Nanobody design against a DUF3090 family protein

The target is a DUF3090 family protein from a Chloroflexota bacterium.

Target sequence: MTLDLGTARGVDARAIGKPGERTFQLRVVGATEEAAALWLEKQQLQALSLAFSQVLAQTGGEDTPATDLAFFPDPPDADVHVGRMAVGYDPADKTVVIQAYDLTSDEDGAPDILMRITSVDVAQLSTRLKEMIAGGRPTCPLCGVPLDSSGHTCIRSNGHSEQPVPRDRMEDDDSEAQR

Starting nanobody, numbered sequentially along the chain: QVQLQESGGGLVQAGGSLRLSCAASERIDNLFRMGWFRQGPGKEREFAAAILVNTGTTYYADSVKGRFTISRDNDKNTVYLQMNSLKPDDTAVYYCAASRELEIDPDGNFRFGDYWGQGTQVTVSS

Modelled complex:
């Protein structure tokens, strides 16, 4: 059963826990004020940040100062530990469309959460996601991943590129992009 | 459903160049990304290059970096792969691929290739 939040009236994101052991939460208040908390791992947050950067570039927008929700229900109406998600863009509505599936859900095509996020809110979220990802470290300009001494491997790279290399779901093989 | 049609393949001498084209049946700015994969004789299909349609950000496999350039022309709904300094090892069927949505798995990896073309043969002679 899908909870369709419509166009969010408010969104924010936060990290919970100690450095190195953080869990990340996206909080959304829907058009009819239903509230959802979506829990993400760091790699999912990084992917979402890249998707938001793509939308901002497409719409001519740019990051804006992050804003936190003044109020968020506890408990929320939905509390999802995100498995997979799909991120699209609706140019007619100028919204990012997010479908989120709980870790326990099948990939049968019915998301647990459906939401739309405006460009204004994406600009705020993008700033917050980058802050949470970086923890104050410099980030890759291509994908937003923090740079460290181990060498940055973009998700589209076989370990040697400065740019991401798509590797998953390429005909059911692991990353083969070595040539 | 998006249909992709590759063109520009053929026979070329080592050291030569070719430009592949991939025409989409709809506006490419409705797609999140497009790219090229290749399958050499007796080999698995492998990633070659990709472009995020909305940002123009490009990605290359190490084996083609510096020799291949991916680009787009939104007015023609077409993505190109300029292949320079070709080697016999570049001989393959080249497939165009596209994704309408960025599907993110539980590990944070992106899925690619909701839509695929039929492929175009590139043969590099020594």
């Amino acid at each position: 059963m899908t909870l369709d939040l419509g166009t969010a009236r408010g969104v924010d994101a936060r990290a919970i826990g100690k450095p190195g052991e953080r869990t990340f939460q996206l909080r959304v208040v829907g058009a009819t004020e239903e509230a959802a908390a979506l829990w993400l791992e760091k790699q999912q947050l990084q992917a979402l940040s890249l998707a938001f950067s793509q939308v901002l570039a497409q719409t001519g927008g740019e990051d804006t100062p992050a804003t936190d929700l003044a109020f968020f229900p506890d408990p929320p109406d939905a509390d999802v530990h995100v498995g997979r998600m799909a991120v699209g863009y609706d140019p007619a509505d100028k919204t990012v469309v997010i479908q989120a599936y709980d870790l326990t859900s099948d990939e049968d095509g019915a998301p647990d959460i459906l939401m739309r996020i405006t460009s204004v809110d994406v600009a705020q979220l993008s700033t917050r996601l980058k802050e949470m990802i970086a923890g104050g470290r410099p980030t890759c300009p291509l994908c937003g991943v923090p740079l460290d001494s181990s060498g940055h491997t973009c998700i589209r790279s076989n370990g040697h590129s400065e740019q991401p290399v798509p590797r998953d779901r390429m005909e059911d093989d692991d990353s083969e992009a070595q040539r | 459903q998006v249909q992709l049609q590759e063109s520009g393949g053929g026979l070329v001498q080592a050291g030569g160049s070719l430009r592949l084209s991939c025409a989409a049946s709809e506006r490419i700015d409705n797609l999140f990304r497009m790219g090229w994969f290749r399958q050499g004789p007796g080999k698995e299909r492998e990633f070659a290059a990709a472009i995020l349609v909305n940002t123009g950000t490009t990605y290359y496999a190490d084996s083609v970096k510096g020799r291949f350039t991916i680009s787009r022309d939104n007015d023609k709904n077409t993505v190109y792969l300029q292949m320079n300094s070709l080697k016999p090892d570049d001989t393959a069927v080249y497939y165009c691929a596209a994704s309408r949505e960025l599907e993110i798995d539980p590990d944070g990896n992106f899925r690619f290739g909701d839509y695929w073309g039929q492929g175009t043969q590139v043969t590099v002679s020594s």

Every structure and outcome here is a computational prediction, and none has been measured in an assay.

1. Relative to the starting design, Thr55Ile in CDR2 is predicted to bind better. Threonine rests against target Ala57, whereas isoleucine, in a shifted pose, lies against target Ser53 and hydrogen bonds through its backbone to target Gln54. Binder Asn54 also gains a backbone hydrogen bond to that glutamine, and binder Glu101 comes into contact with target Val87. The larger, nonpolar side chain may seat CDR2 more favorably along this target helix. This candidate becomes the working design.

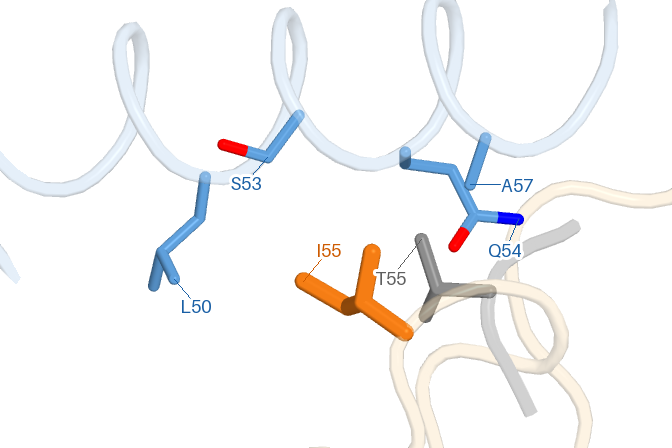
Thr55Ile, with the old side chain in gray, the new one in orange, and target Leu50, Ser53, Gln54 and Ala57 in blue. In every panel, a dashed line is a polar contact in that particular model; a bond that most other predictions lack is treated as absent in the text.

2. When Leu52His is applied in CDR2, binding is expected to weaken. Leucine lightly brushes target Leu50 and Gln54, and histidine keeps only the touch on Gln54. A polar ring may be a poorer neighbor for target Leu50 than an aliphatic side chain. The shifted pose also separates the like charges of binder Arg111 and target Arg84, but any relief is evidently too small to compensate. Leu52 stays.

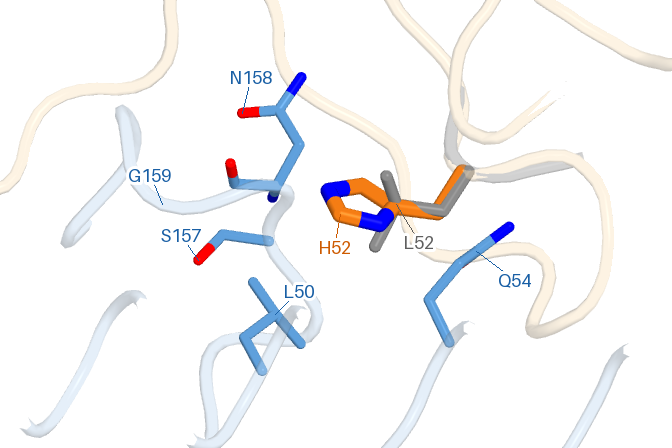
Leu52His, with the old binder laid onto the new pose, beside target Leu50, Gln54, Ser157, Asn158 and Gly159.

3. Asn54Ile, in CDR2, is predicted to weaken binding greatly. Both side chains lie against target Gln54, Ala57 and Gln58, but the backbone hydrogen bond from this position to target Gln54 disappears, as does the one from neighboring binder Ile55. A nonpolar residue branched close to the backbone may hold the loop poorly against this glutamine-bearing stretch of helix. The change is dropped.

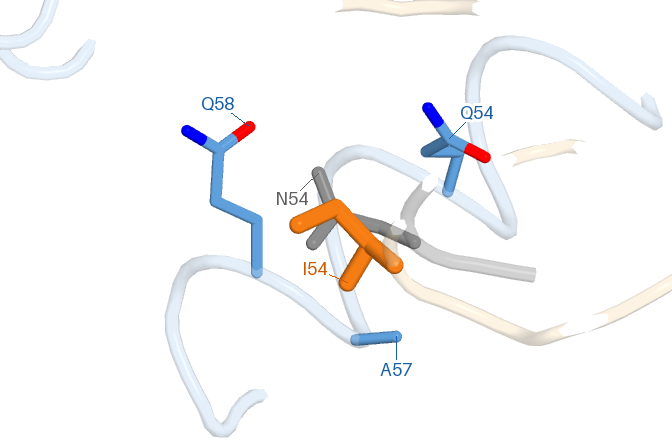
Asn54Ile on the binder, with target Gln54, Ala57 and Gln58.

4. Compared with the working design, Val53Tyr in CDR2 is predicted to bind worse. Valine and tyrosine each only graze target Gln54, so although the pose moves, the contacts do not explain the loss. One possibility is that the compact valine helps shape the loop in a way a larger residue cannot. Val53 is kept.

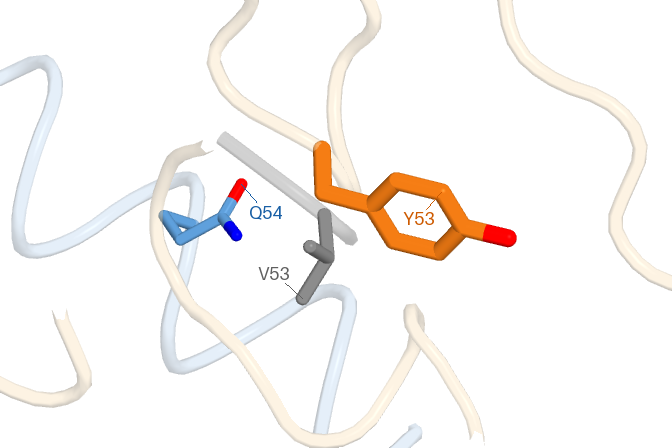
Val53Tyr on the binder, shown with target Gln54.

5. With Asn54Gln applied in CDR2, predicted binding stays about the same. The new glutamine keeps the backbone hydrogen bond to target Gln54 and still sits against that residue and target Ala57 and Gln58. Binder Arg111 moves away from target Arg84 with no net benefit. Set beside the isoleucine result, this suggests that the site suits a neutral amide and has room for an extra methylene. The working design retains Asn54.

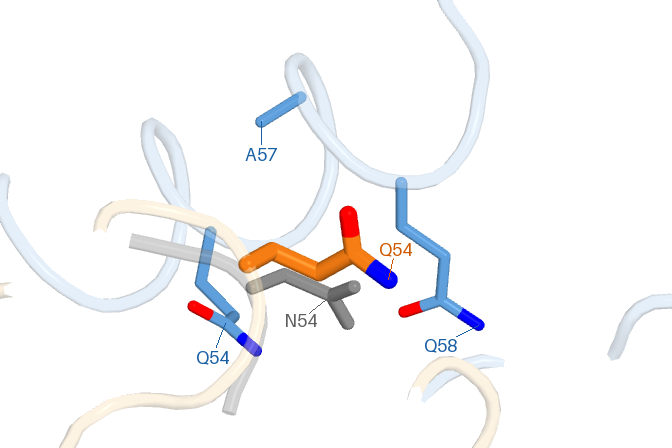
Asn54Gln on the binder, alongside the target's Gln54, Ala57 and Gln58.

6. Leu31Tyr, in CDR1, weakens modelled binding. The backbone of Leu31 hydrogen bonds to target Gln54, while tyrosine makes only glancing contact there. Next door, binder Phe32 loses its contact with target Tyr89. The bulky ring may displace CDR1, which would explain how a side-chain change costs a backbone interaction. It is not carried forward.

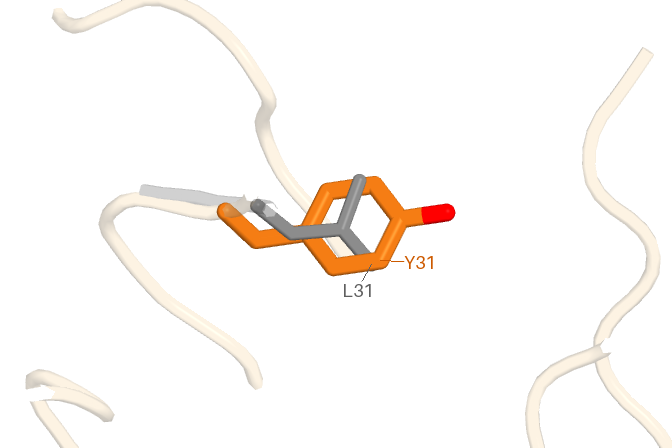
Leu31Tyr on the binder, with no target residue near enough to be drawn.

7. Relative to the working design, Gly108Pro in CDR3 is expected to bind worse. Glycine skims target Gln43, Gln44 and Ala47, and proline has no consistent contact with the target. Binder Ile104 picks up target Gln44 and Leu48, but binder Phe110 comes away from target Ala47 and Leu50, and binder Phe32 from target Tyr89. Proline's restricted backbone probably reshapes the loop at the expense of its aromatic contact with the helix. Gly108 stays.

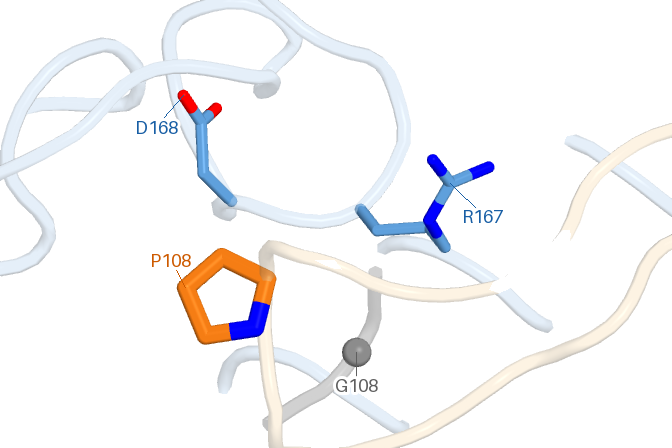
Gly108Pro, with the old binder superimposed on the new pose and target Arg167 and Asp168 drawn.

8. When Glu101Gly is applied in CDR3, binding is expected to weaken sharply. Glutamate lies against target Val87 and hydrogen bonds to target Gln99, both on strands. The candidate cannot be placed reliably on the target, so its contacts are unknown. Glycine has no side chain to reach Gln99, and its flexibility may also loosen the loop. The working design keeps Glu101.

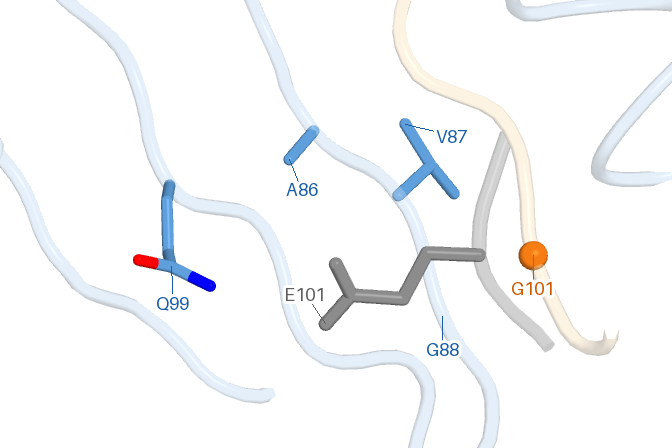
Glu101Gly, shown with target Ala86, Val87, Gly88 and Gln99.

9. Leu102Ile, in CDR3, is predicted to weaken binding. Either isomer contacts target Ala51 and pairs backbone to backbone with target Val87. The pose shifts, however, and binder Glu101 no longer rests on Val87. Moving the branch point closer to the main chain may disturb the fit where the loop meets both helix and strand. Leu102 is retained.

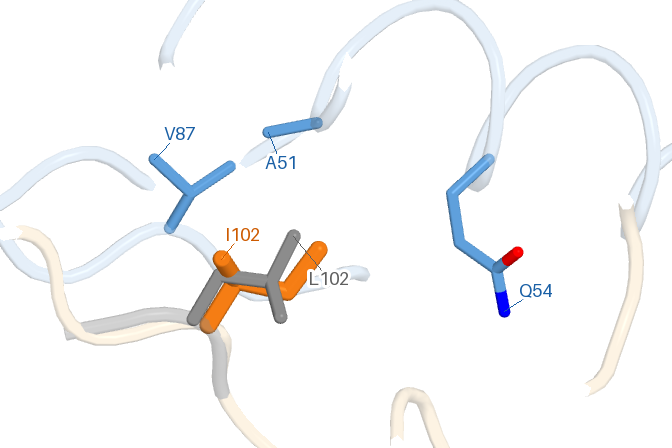
Leu102Ile, with target Ala51, Gln54 and Val87.

10. Against the working design, Asp114Phe in CDR3 is predicted to bind far worse. Aspartate has no persistent contact with the target, and the phenylalanine candidate yields no trustworthy pose, so direct contacts cannot account for the result. Asp114 may support the conformation of CDR3, or its negative charge may matter at longer range. The change is discarded.

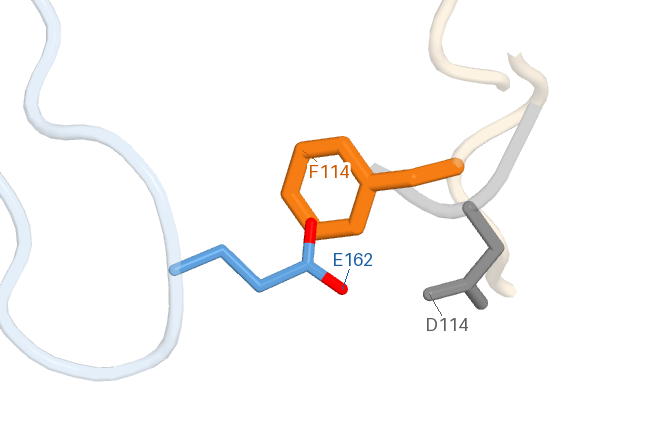
Asp114Phe, with the candidate laid onto the earlier design's pose and target Glu162 drawn.

11. With Pro106Gly applied in CDR3, computed binding weakens. Proline sits against target Gly83, and glycine trades that contact for a hydrogen bond between their backbones. The new bond apparently does not repay the loss of side-chain contact, and the extra freedom of glycine may make the loop costlier to order. Pro106 stays.

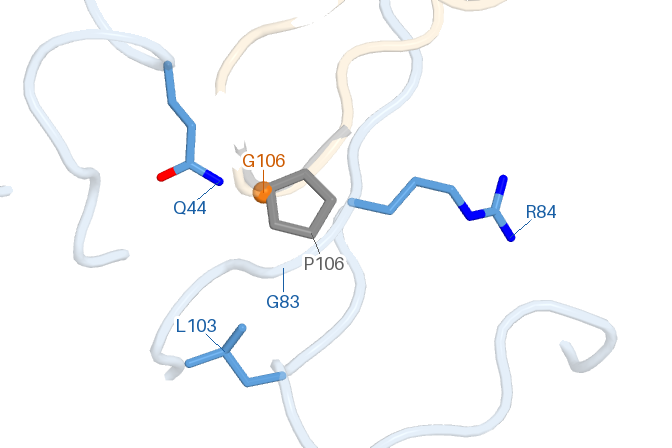
Pro106Gly, shown with target Gln44, Gly83, Arg84 and Leu103.

12. Val53Leu, in CDR2, weakens predicted binding. Leucine, like valine, has only marginal contact with target Gln54, and binder Asn54 even gains a hydrogen bond to that residue. The contacts again leave the result unexplained. Since tyrosine and leucine both fare worse, the loop may depend on a small, beta-branched residue here. Val53 remains.

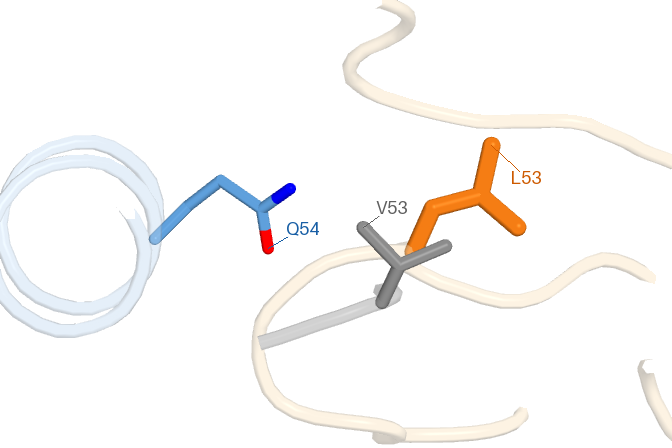
Val53Leu on the binder, next to target Gln54.

13. Relative to the working design, Asp107Trp in CDR3 is expected to bind about the same. Both residues just brush target Gln43. That so large a difference in size and charge has so little effect suggests a side chain pointing mostly into solvent. The change is not carried forward.

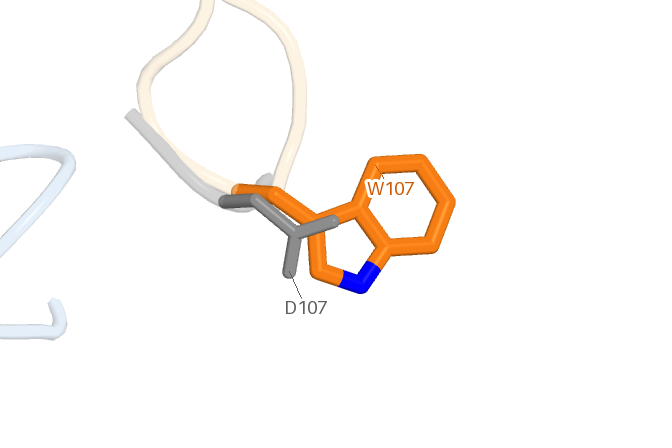
Asp107Trp on the binder, with no target residue close enough to appear.

14. When Glu101Ser is applied in CDR3, binding is expected to weaken. The hydrogen bond to target Gln99 and the close contact with target Val87 give way to faint touches on target Val87 and Gly88. Serine can hydrogen bond but is probably too short to reach Gln99. The predicted penalty is smaller than with glycine, perhaps because serine restrains the backbone more. Glu101 is kept.

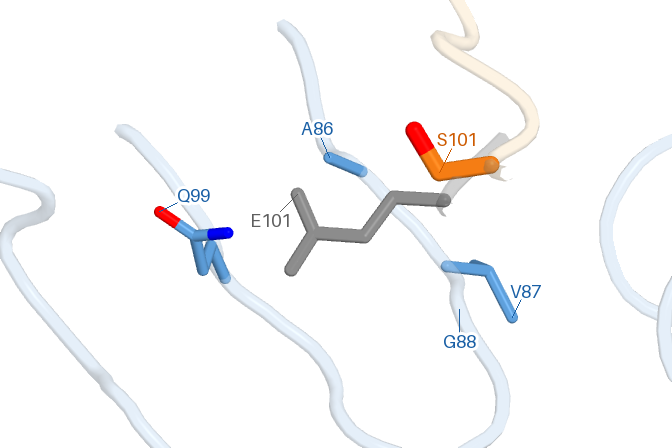
Glu101Ser, alongside target Ala86, Val87, Gly88 and Gln99.

15. Phe32Leu, in CDR1, is predicted to strengthen binding. Phenylalanine lies against target Gln54, Val55, Gly88 and Tyr89, and leucine gives up this packing while keeping the backbone hydrogen bond to Gln54. In the shifted pose, binder Leu52 settles against target Leu50 and binder Ile55 against target Gln54, although binder Glu101 loses contact with target Val87. The smaller side chain may let CDR2 fit more closely to the helix, outweighing what is lost locally. This candidate, which also carries Thr55Ile, becomes the working design.

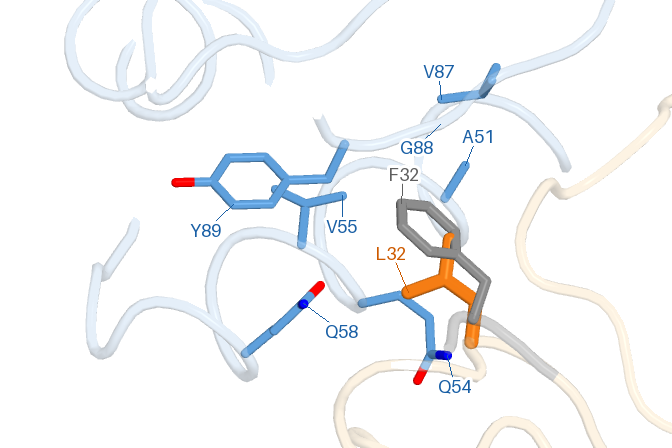
Phe32Leu, with target Ala51, Gln54, Val55, Gln58, Val87, Gly88 and Tyr89.

16. Compared with the new working design, Asn54Arg in CDR2 is predicted to bind much worse. Arginine preserves the backbone hydrogen bond to target Gln54 and the contacts with target Gln54 and Gln58. It also reaches target Ala57 and hydrogen bonds to its backbone, so the contacts offer no explanation for the drop. A long, charged side chain may be costly to confine here, consistent with only the neutral amides holding up among the residues tried. Asn54 stays.

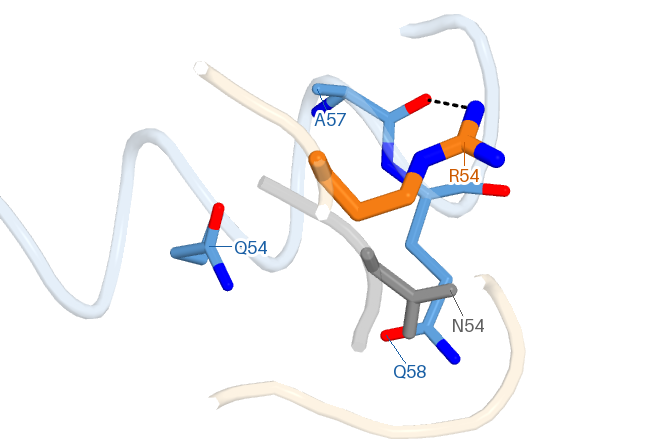
Asn54Arg on the binder, with target Gln54, Ala57 and Gln58.

17. When Leu102Ile is applied in CDR3, now with Leu32 present, modelled binding weakens greatly. Isoleucine keeps the contact with target Ala51 and the backbone pairing with target Val87, and also meets target Gln54. Elsewhere, binder Leu32 and Asn54 lose their backbone hydrogen bonds to that glutamine, and binder Leu52 leaves target Leu50. New contacts of binder Ile55 with target Ala57 and binder Ile104 with target Leu48 do not compensate. The altered branching again seems to upset neighboring interactions, this time around target Gln54. The change is dropped.

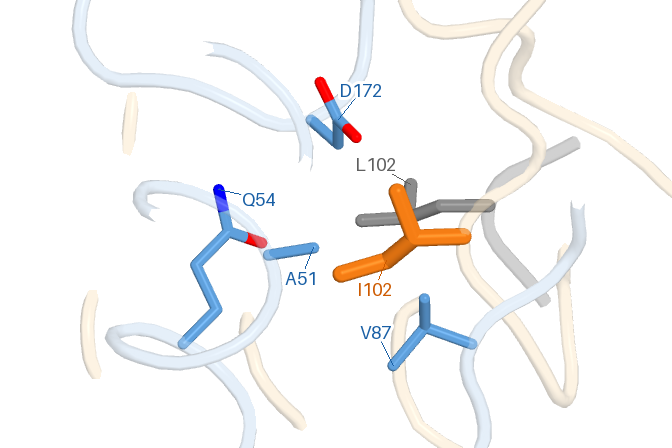
Leu102Ile, shown with target Ala51, Gln54, Val87 and Asp172.

18. Pro106Arg, in CDR3, leaves predicted binding about unchanged. Arginine maintains the contact with target Gly83, adds a backbone-to-backbone hydrogen bond with it, and reaches target Leu103. Glycine makes the same bond yet fares worse, which suggests that side-chain contact matters more here than the proline ring itself. The working design keeps Pro106.

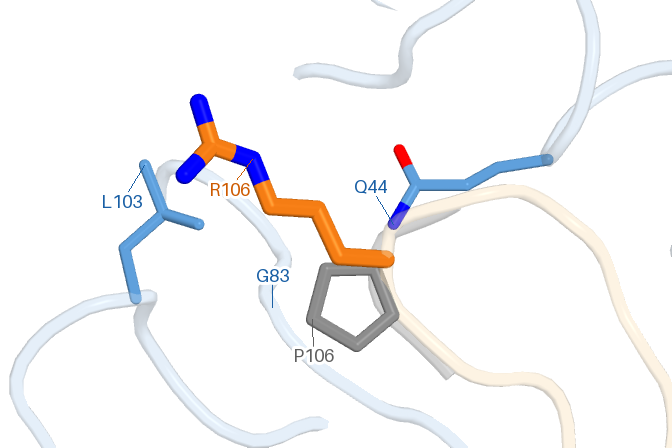
Pro106Arg, with the old binder laid onto the new pose, beside target Gln44, Gly83 and Leu103.

The best design overall carries Thr55Ile and Phe32Leu. It is predicted to bind far better than the starting nanobody, and its interface is modelled with moderate confidence.

Final sequence: QVQLQESGGGLVQAGGSLRLSCAASERIDNLLRMGWFRQGPGKEREFAAAILVNIGTTYYADSVKGRFTISRDNDKNTVYLQMNSLKPDDTAVYYCAASRELEIDPDGNFRFGDYWGQGTQVTVSS

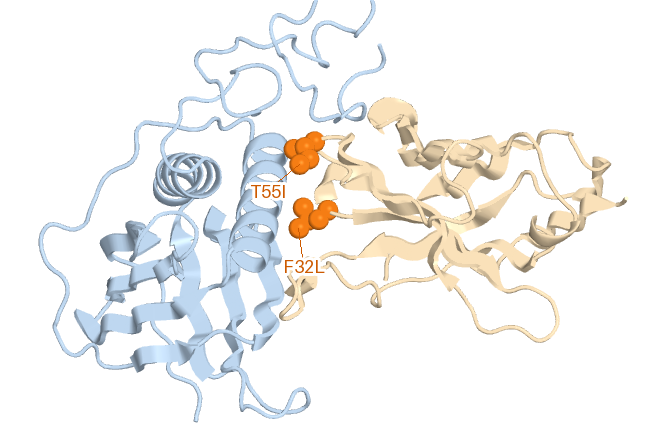
The whole final complex, with the target in pale blue, the binder in pale orange, and the side chains changed by Phe32Leu and Thr55Ile as orange spheres.

The predictions favor a binder that grips both the target strand from Gly83 to Gly88 and the helix beside it. CDR3 pairs with the strand, binder Leu102 bonding backbone to backbone with target Val87 and binder Ile104 with target Met85. Their nonpolar side chains, together with binder Phe110, cover target Ala47, Leu50 and Ala51. Binder Glu101 provides a long polar reach to target Gln99, and binder Glu103 forms a salt bridge with target Arg84. The roles of binder positions 103, 104 and 110 rest on the modelled structure alone, since no candidate changes them.

Further along the helix, target Gln54 is the hub, hydrogen bonded by the backbones of binder Leu32, Asn54 and Ile55, while binder Asn30 bonds to target Gln58. In these binder loops the predictions favor leucine at 31, 32 and 52, valine at 53, a neutral amide at 54 and isoleucine at 55. In CDR3, position 106 accepts proline or arginine, and 107 accepts aspartate or tryptophan.

On the binder, the predictions disfavor shortening Glu101, beta-branching at 102, glycine at 106, proline at 108, tyrosine at 31, histidine at 52, and isoleucine or arginine at 54. They also disfavor enlarging Val53 or replacing Asp114 with phenylalanine, although those residues have little or no contact with the target. Overall, they favor side chains that appear to keep the loops seated on the strand and around target Gln54 over those that simply add contacts.